Nanobody design against a Flavobacteriales DUF2283 domain-containing protein

Target, the DUF2283 domain-containing protein: MKKKSLVLKLSDNSEVGYLYLPNHPGIGVKGASVKQLPIQKLIKGYKGADIYFDFNDKDELIGIEVLD

Starting nanobody (both chains are numbered sequentially): QVQLQESGGGLVQAGGSLRLSCAASGGTSSINTMGWFRQAPGKEREFVAASSWILERTYYADSVRGRFTISRDNAKNTVYLEMNSLKPEDTAVYYCAASRRLEILLGDESLFAFWGQGTQVTVSS

Co-folded model of the target and the binder:
């Protein structure tokens, strides 16, 4: 079964975006993301926009949130 | 500065209903998620419900699922909490909270940057 395409949702003022990766379950009510990590925990000395990585209960990355 | 103003709290008998409102004002274009937390005396503040309208998602604590409904007035920056089948254990100060984030984790207060002053809900047996 083919995975879904990348989907980007933007806030009304376009200052915040959420990228659904293809393995994200989508509109599911429960439990898609159980852990979020800021990019600073993954890249030492990071400079740039605030970025958060969302993981499911199998430690798979399923979404990315960016704040401008 | 974003400001949140709660209303609708009060005294109600067990089995009854209340509707809480929270109006946001100020720089509200930065708000993408609004919700409710509550704190009973001597207990830690706990998550109740939230709405992320860009993602079209609602979130509920298990203790209120099926009894409480969060909704939003799109013509205003206002969210509502309709509380039905109230129990004495629902007695608490209810706080409105707002976030710039589109996606939140249940129970994570750190995601919410803006808070109201709280409104008391008392459910008598």
């Amino acid at each position: 079964m083919k995975k879904k395409s990348l989907v980007l949702k933007l806030s009304d003022n376009s200052e915040v975006g959420y990228l659904y990766l293809p393995n994200h379950p989508g509109i599911g009510v429960k439990g898609a993301s159980v852990k979020q990590l800021p990019i600073q925990k993954l890249i030492k000395g990071y400079k740039g926009a605030d970025i958060y990585f969302d993981f499911n209960d199998k430690d798979e990355l399923i979404g990315i949130e960016v704040l401008d | 500065q974003v400001q949140l103003q709660e209303s609708g709290g009060g005294l109600v008998q067990a089995g009854g209903s209340l509707r809480l409102s929270c109006a946001a004002s100020g720089g509200t274009s930065s708000i993408n998620t609004m919700g409710w937390f509550r704190q009973a005396p001597g207990k830690e503040r706990e998550f109740v419900a939230a709405s992320s309208w860009i993602l079209e998602r609602t979130y509920y604590a298990d203790s209120v699922r099926g009894r409480f409904t969060i909704s939003r007035d799109n013509a205003k920056n206002t969210v509502y909490l309709e509380m039905n089948s109230l129990k004495p254990e629902d007695t608490a100060v209810y706080y409105c909270a707002a976030s710039r984030r589109l996606e939140i984790l249940l129970g994570d207060e750190s995601l919410f940057a803006f808070w109201g002053q709280g409104t008391q809900v008392t459910v008598s047996s």

All structures and binding effects here come from computation, not measurement.

I'd call p.Arg101Asp/p.Leu105Gln a heavy loser for predicted binding. In the parent sequence, which is the best design so far, CDR3 Arg101 lies against target Tyr52, Glu65 and Leu67 and forms a salt bridge with Glu65. CDR3 Leu105 covers target Ser33 through Gln36. The mutant cannot be placed reliably. Aspartate may repel Glu65 and glutamine may give up hydrophobic contact, but their effects cannot be separated.

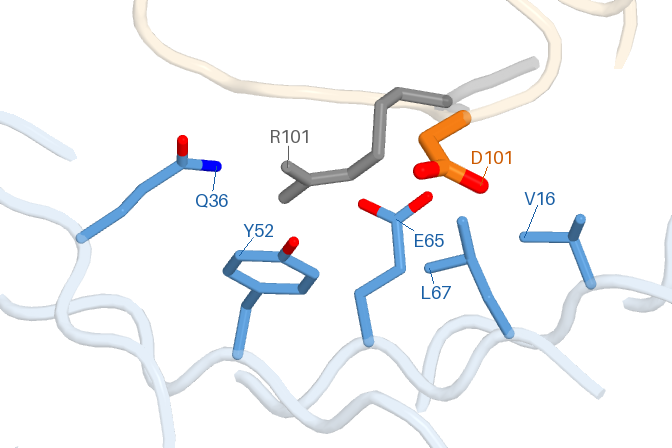
p.Arg101Asp laid onto the parent's pose near target Tyr52, Glu65 and Leu67, with the old side chain gray, the new one orange and target residues blue. Throughout, dashed lines are the polar contacts of just the one model drawn; the text goes by what most predictions agree on, which may be fewer bonds.

What p.Ser29Ala produces is essentially unaltered predicted binding. This CDR1 residue hydrogen bonds to target Asn13 through its backbone. Alanine does the same, so the serine hydroxyl seems dispensable.

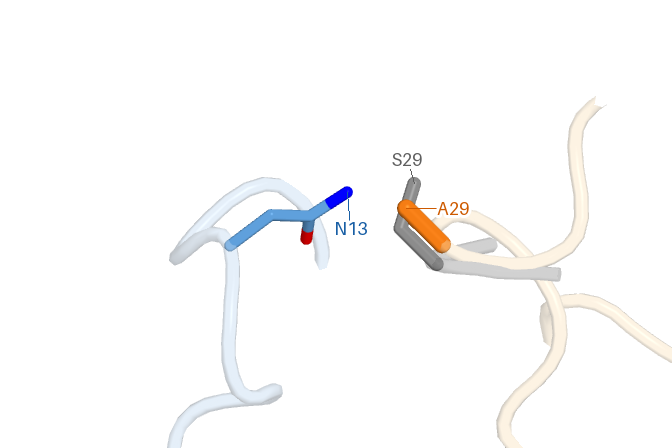
p.Ser29Ala beside target Asn13.

Checked in silico, p.Glu103Arg looks like a wash. CDR3 Glu103 rests on target Tyr18 and makes a backbone hydrogen bond to Glu65. Arginine keeps the Tyr18 contact and forms a salt bridge with target Asp54, but the backbone bond goes, as does the contact of binder Leu105 with target Val34. Gains and losses may cancel.

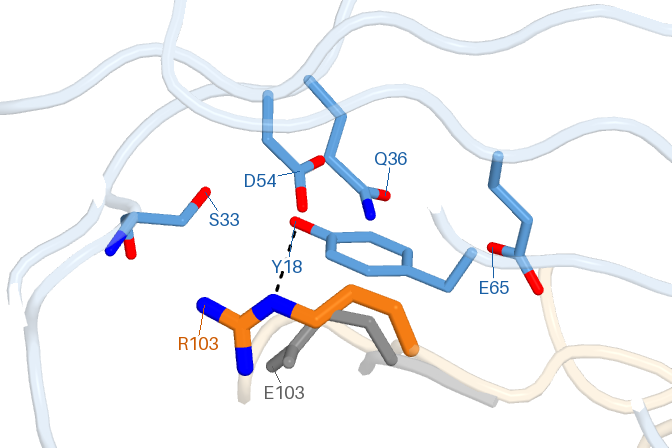
p.Glu103Arg with target Tyr18, Asp54 and Glu65.

The predicted affinity of p.Leu102Tyr comes out far behind the parent sequence. CDR3 Leu102 fits against target Val16 and Gly17, with its backbone bonded to Glu65. With tyrosine no dependable pose emerges, perhaps because the ring is too large for a spot so close to the target's backbone.

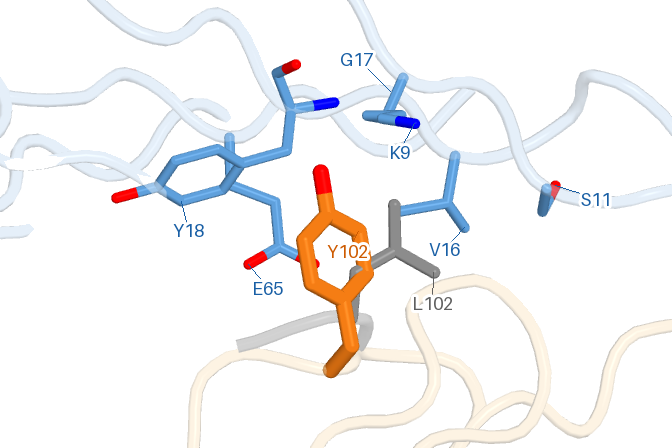
p.Leu102Tyr laid onto the parent's pose near target Val16, Gly17 and Glu65.

For p.Leu105Phe, the computed result is a loss of binding relative to the parent sequence. Leucine's contacts with target Ser33 through Gln36 give way to an uncertain pose. Phenylalanine is also hydrophobic, so shape probably matters here.

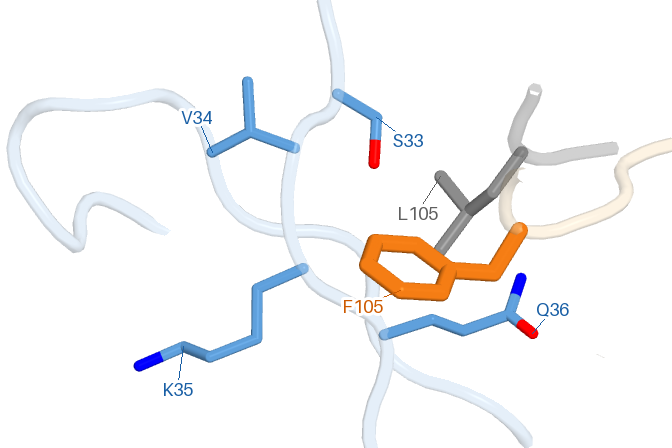
p.Leu105Phe beside target Ser33 through Gln36.

Owing to p.Leu55Ser/p.Leu105Thr, the modelled complex weakens. CDR2 Leu55 normally nestles against target Lys9, Tyr18 and Tyr20, while Leu105 covers Ser33 through Gln36. The mutant has no trustworthy placement. Both replacements are smaller and more polar and likely bury less surface, though neither can be blamed individually.

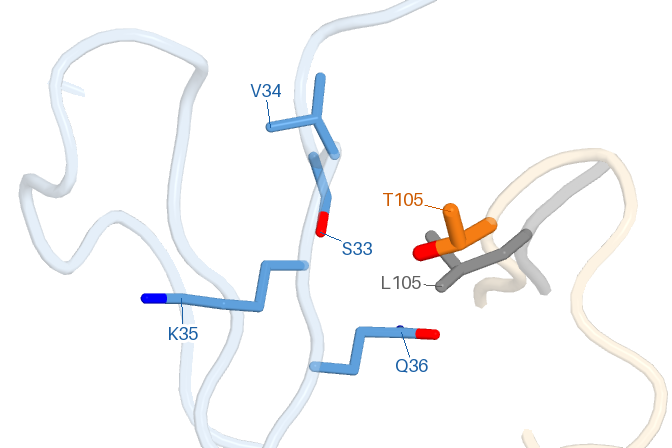
p.Leu105Thr beside target Ser33 through Gln36.

I'd call p.Ile54Leu neutral for predicted binding. CDR2 Ile54 touches target Lys9 and Ser11, whereas leucine reaches Lys9, Leu10, Val16 and Gly17. Binder Glu56 and Arg100 gain salt bridges to target Lys9 and Asp50, respectively. However, binder Ser29 loses its bond to Asn13, and Arg101 its packing against Glu65 and Leu67, so this looks like an even trade. The starting design remains the parent.

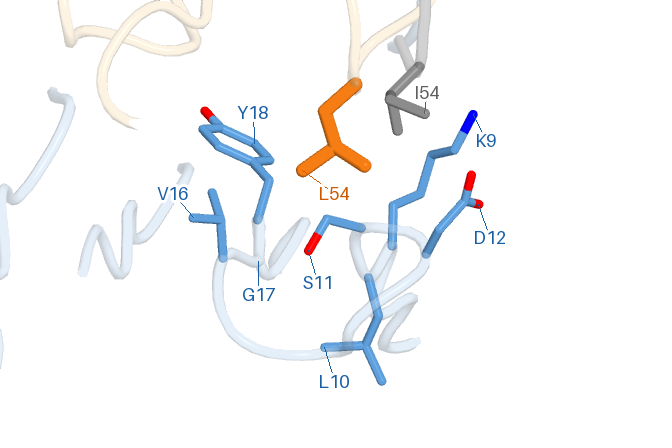
p.Ile54Leu among target Lys9, Leu10, Ser11, Val16 and Gly17.

What p.Arg101Ser produces is much weaker predicted binding, and the pose becomes unreliable. Serine has neither the charge to pair with target Glu65 nor the length to lie across Tyr52 and Leu67. This single change suggests that the arginine is an anchor.

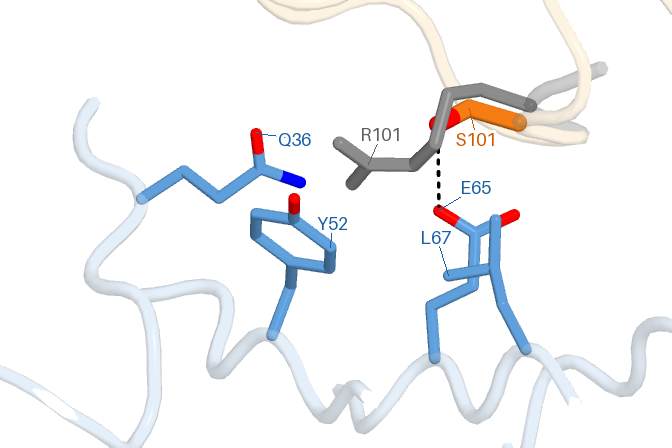
p.Arg101Ser with target Tyr52, Glu65 and Leu67.

In silico, p.Asn32Gln looks like a severe binding downgrade. CDR1 Asn32 only grazes target Ser11 and Val16, yet one extra methylene leaves the binder without a convincing placement. Such light contacts do not explain the size of the loss.

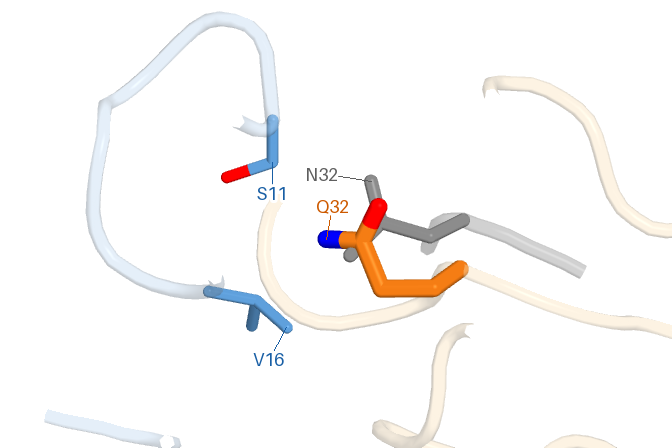
p.Asn32Gln near target Ser11 and Val16.

Set against the parent sequence, p.Arg57Glu comes out ahead in predicted affinity. CDR2 Arg57 hydrogen bonds to the backbone of target Val29. Glutamate instead sits against Gly28, and binder Leu55 gains a backbone-to-backbone hydrogen bond with that glycine. Removing the long arginine may let the two loops settle together. This mutant becomes the parent sequence.

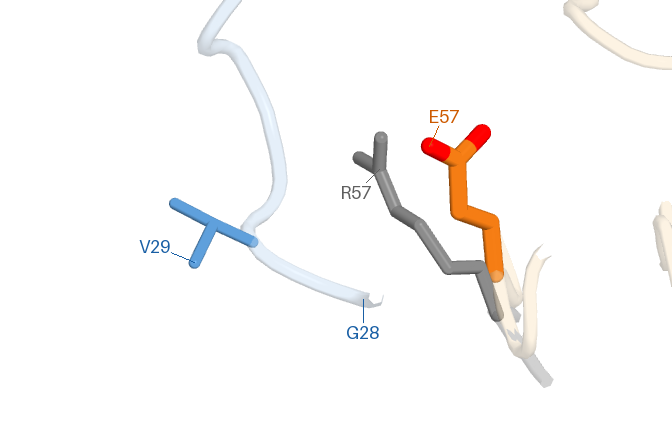
p.Arg57Glu beside target Gly28 and Val29.

Modelling the binding of p.Leu105Pro gives a loss relative to the new parent. Leucine here touches target Ser33, Lys35 and Gln36, but proline reaches only Gln36. Although binder Leu106 picks up target Val34, CDR2 loses contacts with Lys9 and Ile27 and the new bond to Gly28. The short, rigid residue may shift the whole binder.

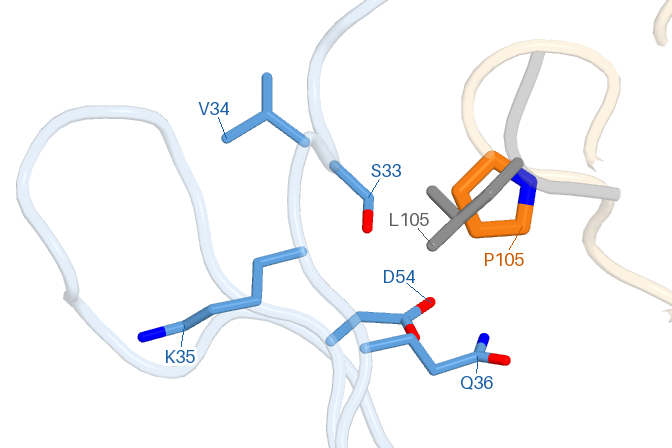
p.Leu105Pro beside target Ser33 through Gln36.

Owing to p.Arg101Asn, the complex is predicted to weaken. Asparagine hydrogen bonds to target Glu65 but gives up the salt bridge and the packing across Tyr52, Glu65 and Leu67. CDR2 rearranges around target Lys9, and the backbone bonds to Asn13 and Gly28 disappear. A short, neutral donor seems only a partial substitute for arginine.

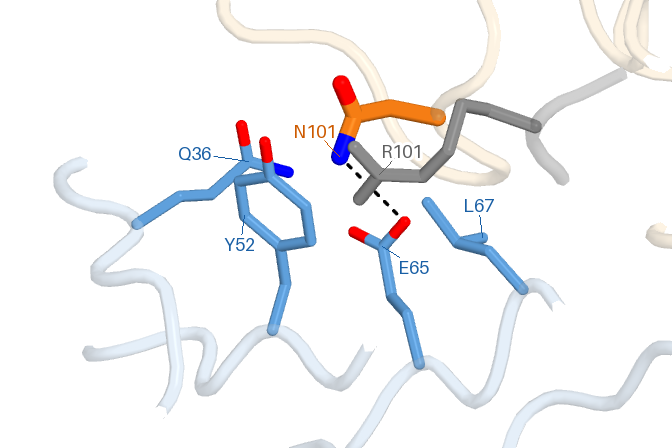
p.Arg101Asn with target Tyr52, Glu65 and Leu67.

I'd call p.Leu105Arg/p.Ala113Asp a loser for predicted binding. Of leucine's three target partners, arginine keeps only Ser33, and CDR2 loses contacts with target Lys9 and Ile27. CDR3 position 113 has no lasting contact with the target before or after. The contacts point toward position 105, but an indirect effect of the aspartate is possible.

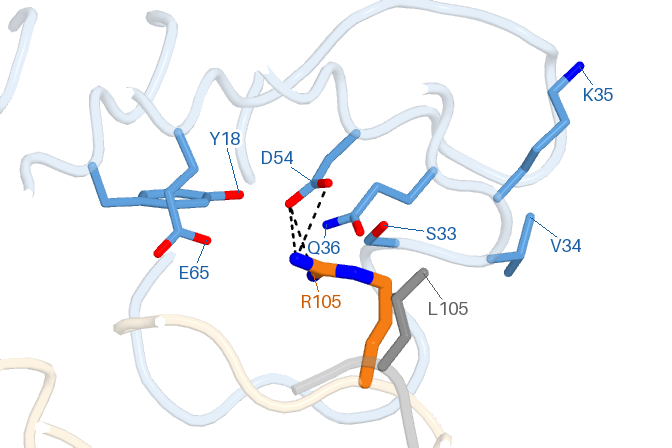
p.Leu105Arg with target Ser33, Lys35 and Gln36.

What p.Glu103Ser produces is tighter predicted binding. Glu103 holds a negative charge close to target Asp54. Serine removes it, keeps the Tyr18 contact and the backbone bond to Glu65, and adds hydrogen bonds to Asp54 and Gln36, though binder Leu102 loses touch with Tyr18. Arginine also removed the like charge without helping, so the benefit probably depends on a small, well-placed hydrogen-bonding group. The change is carried forward.

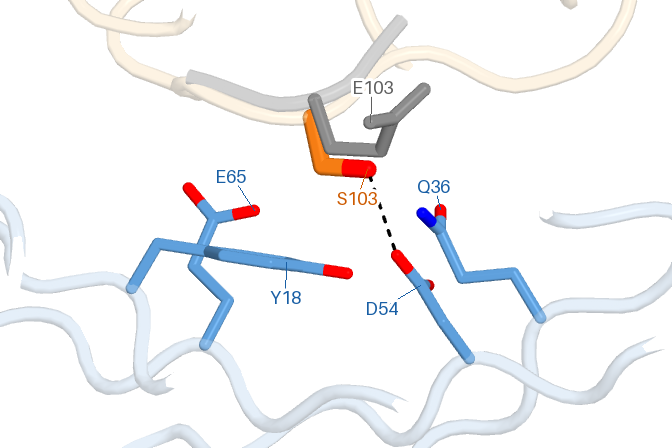
p.Glu103Ser among target Tyr18, Gln36, Asp54 and Glu65.

Checked in silico, p.Glu57Ile/p.Leu111Gln looks like a binding upgrade. In this parent, Glu57 only brushes target Tyr20, Gly28 and Val29, while isoleucine settles against Gly28. In CDR3, Leu111 hardly reaches target Gln36, whereas glutamine's amide hydrogen bonds to it. Either change or both could account for the gain, and both join the parent sequence.

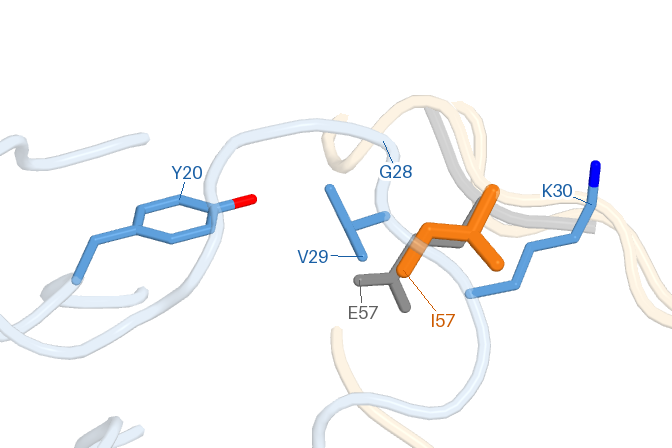
p.Glu57Ile with target Tyr20, Gly28 and Val29.

The predicted affinity of p.Leu102Val falls far behind that parent. Valine keeps the backbone bond to target Glu65 but lies against Tyr18 and Glu65 instead of Val16 and Gly17. Despite new CDR2 contacts with target Val16 and Lys9, binder Arg101 loses Leu67 and Ser29 loses Asn13. With both tyrosine and valine faring badly, the site appears to need leucine's size and shape.

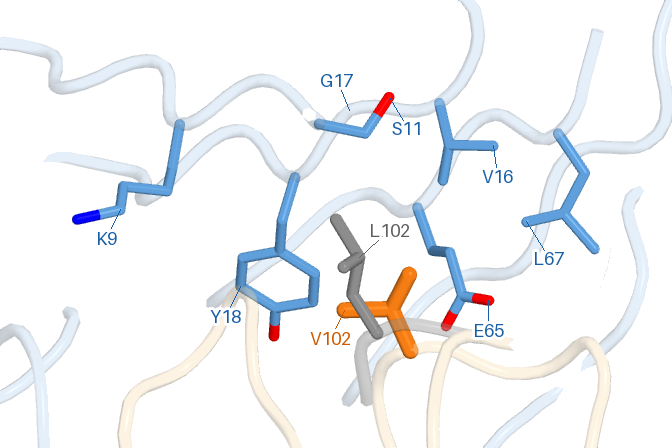
p.Leu102Val with target Val16, Gly17, Tyr18 and Glu65.

The best design overall is p.Arg57Ile/p.Glu103Ser/p.Leu111Gln, which has a confidently modelled interface and is predicted to bind far better than the start.

Final nanobody: QVQLQESGGGLVQAGGSLRLSCAASGGTSSINTMGWFRQAPGKEREFVAASSWILEITYYADSVRGRFTISRDNAKNTVYLEMNSLKPEDTAVYYCAASRRLSILLGDESQFAFWGQGTQVTVSS

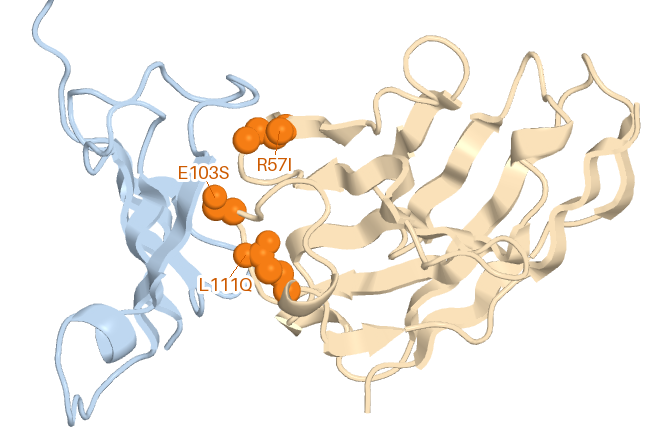
The whole final complex, with the target pale blue, the binder pale orange and side chains that differ from the start as orange spheres.

The predictions favor an interface carried by CDR3: a long, positive Arg101 across target Tyr52, Glu65 and Leu67, Leu102 against Val16 and Gly17, a small hydrogen-bonding Ser103 between Gln36 and Asp54, and Leu105 along Val34 to Gln36. CDR2 supports it with hydrophobic residues at 54 and 55 near target Lys9, and does better with something shorter than arginine at 57, beside Gly28. Ile57 and a polar Gln111 facing target Gln36 are favored as a pair. Binder position 29 tolerates alanine, and 54 tolerates leucine.

The predictions argue against shortening and neutralizing Arg101, resizing Leu102, putting an aromatic ring or proline at 105, leaving an acid at 103 next to target Asp54, and lengthening binder Asn32, however slight its contacts look.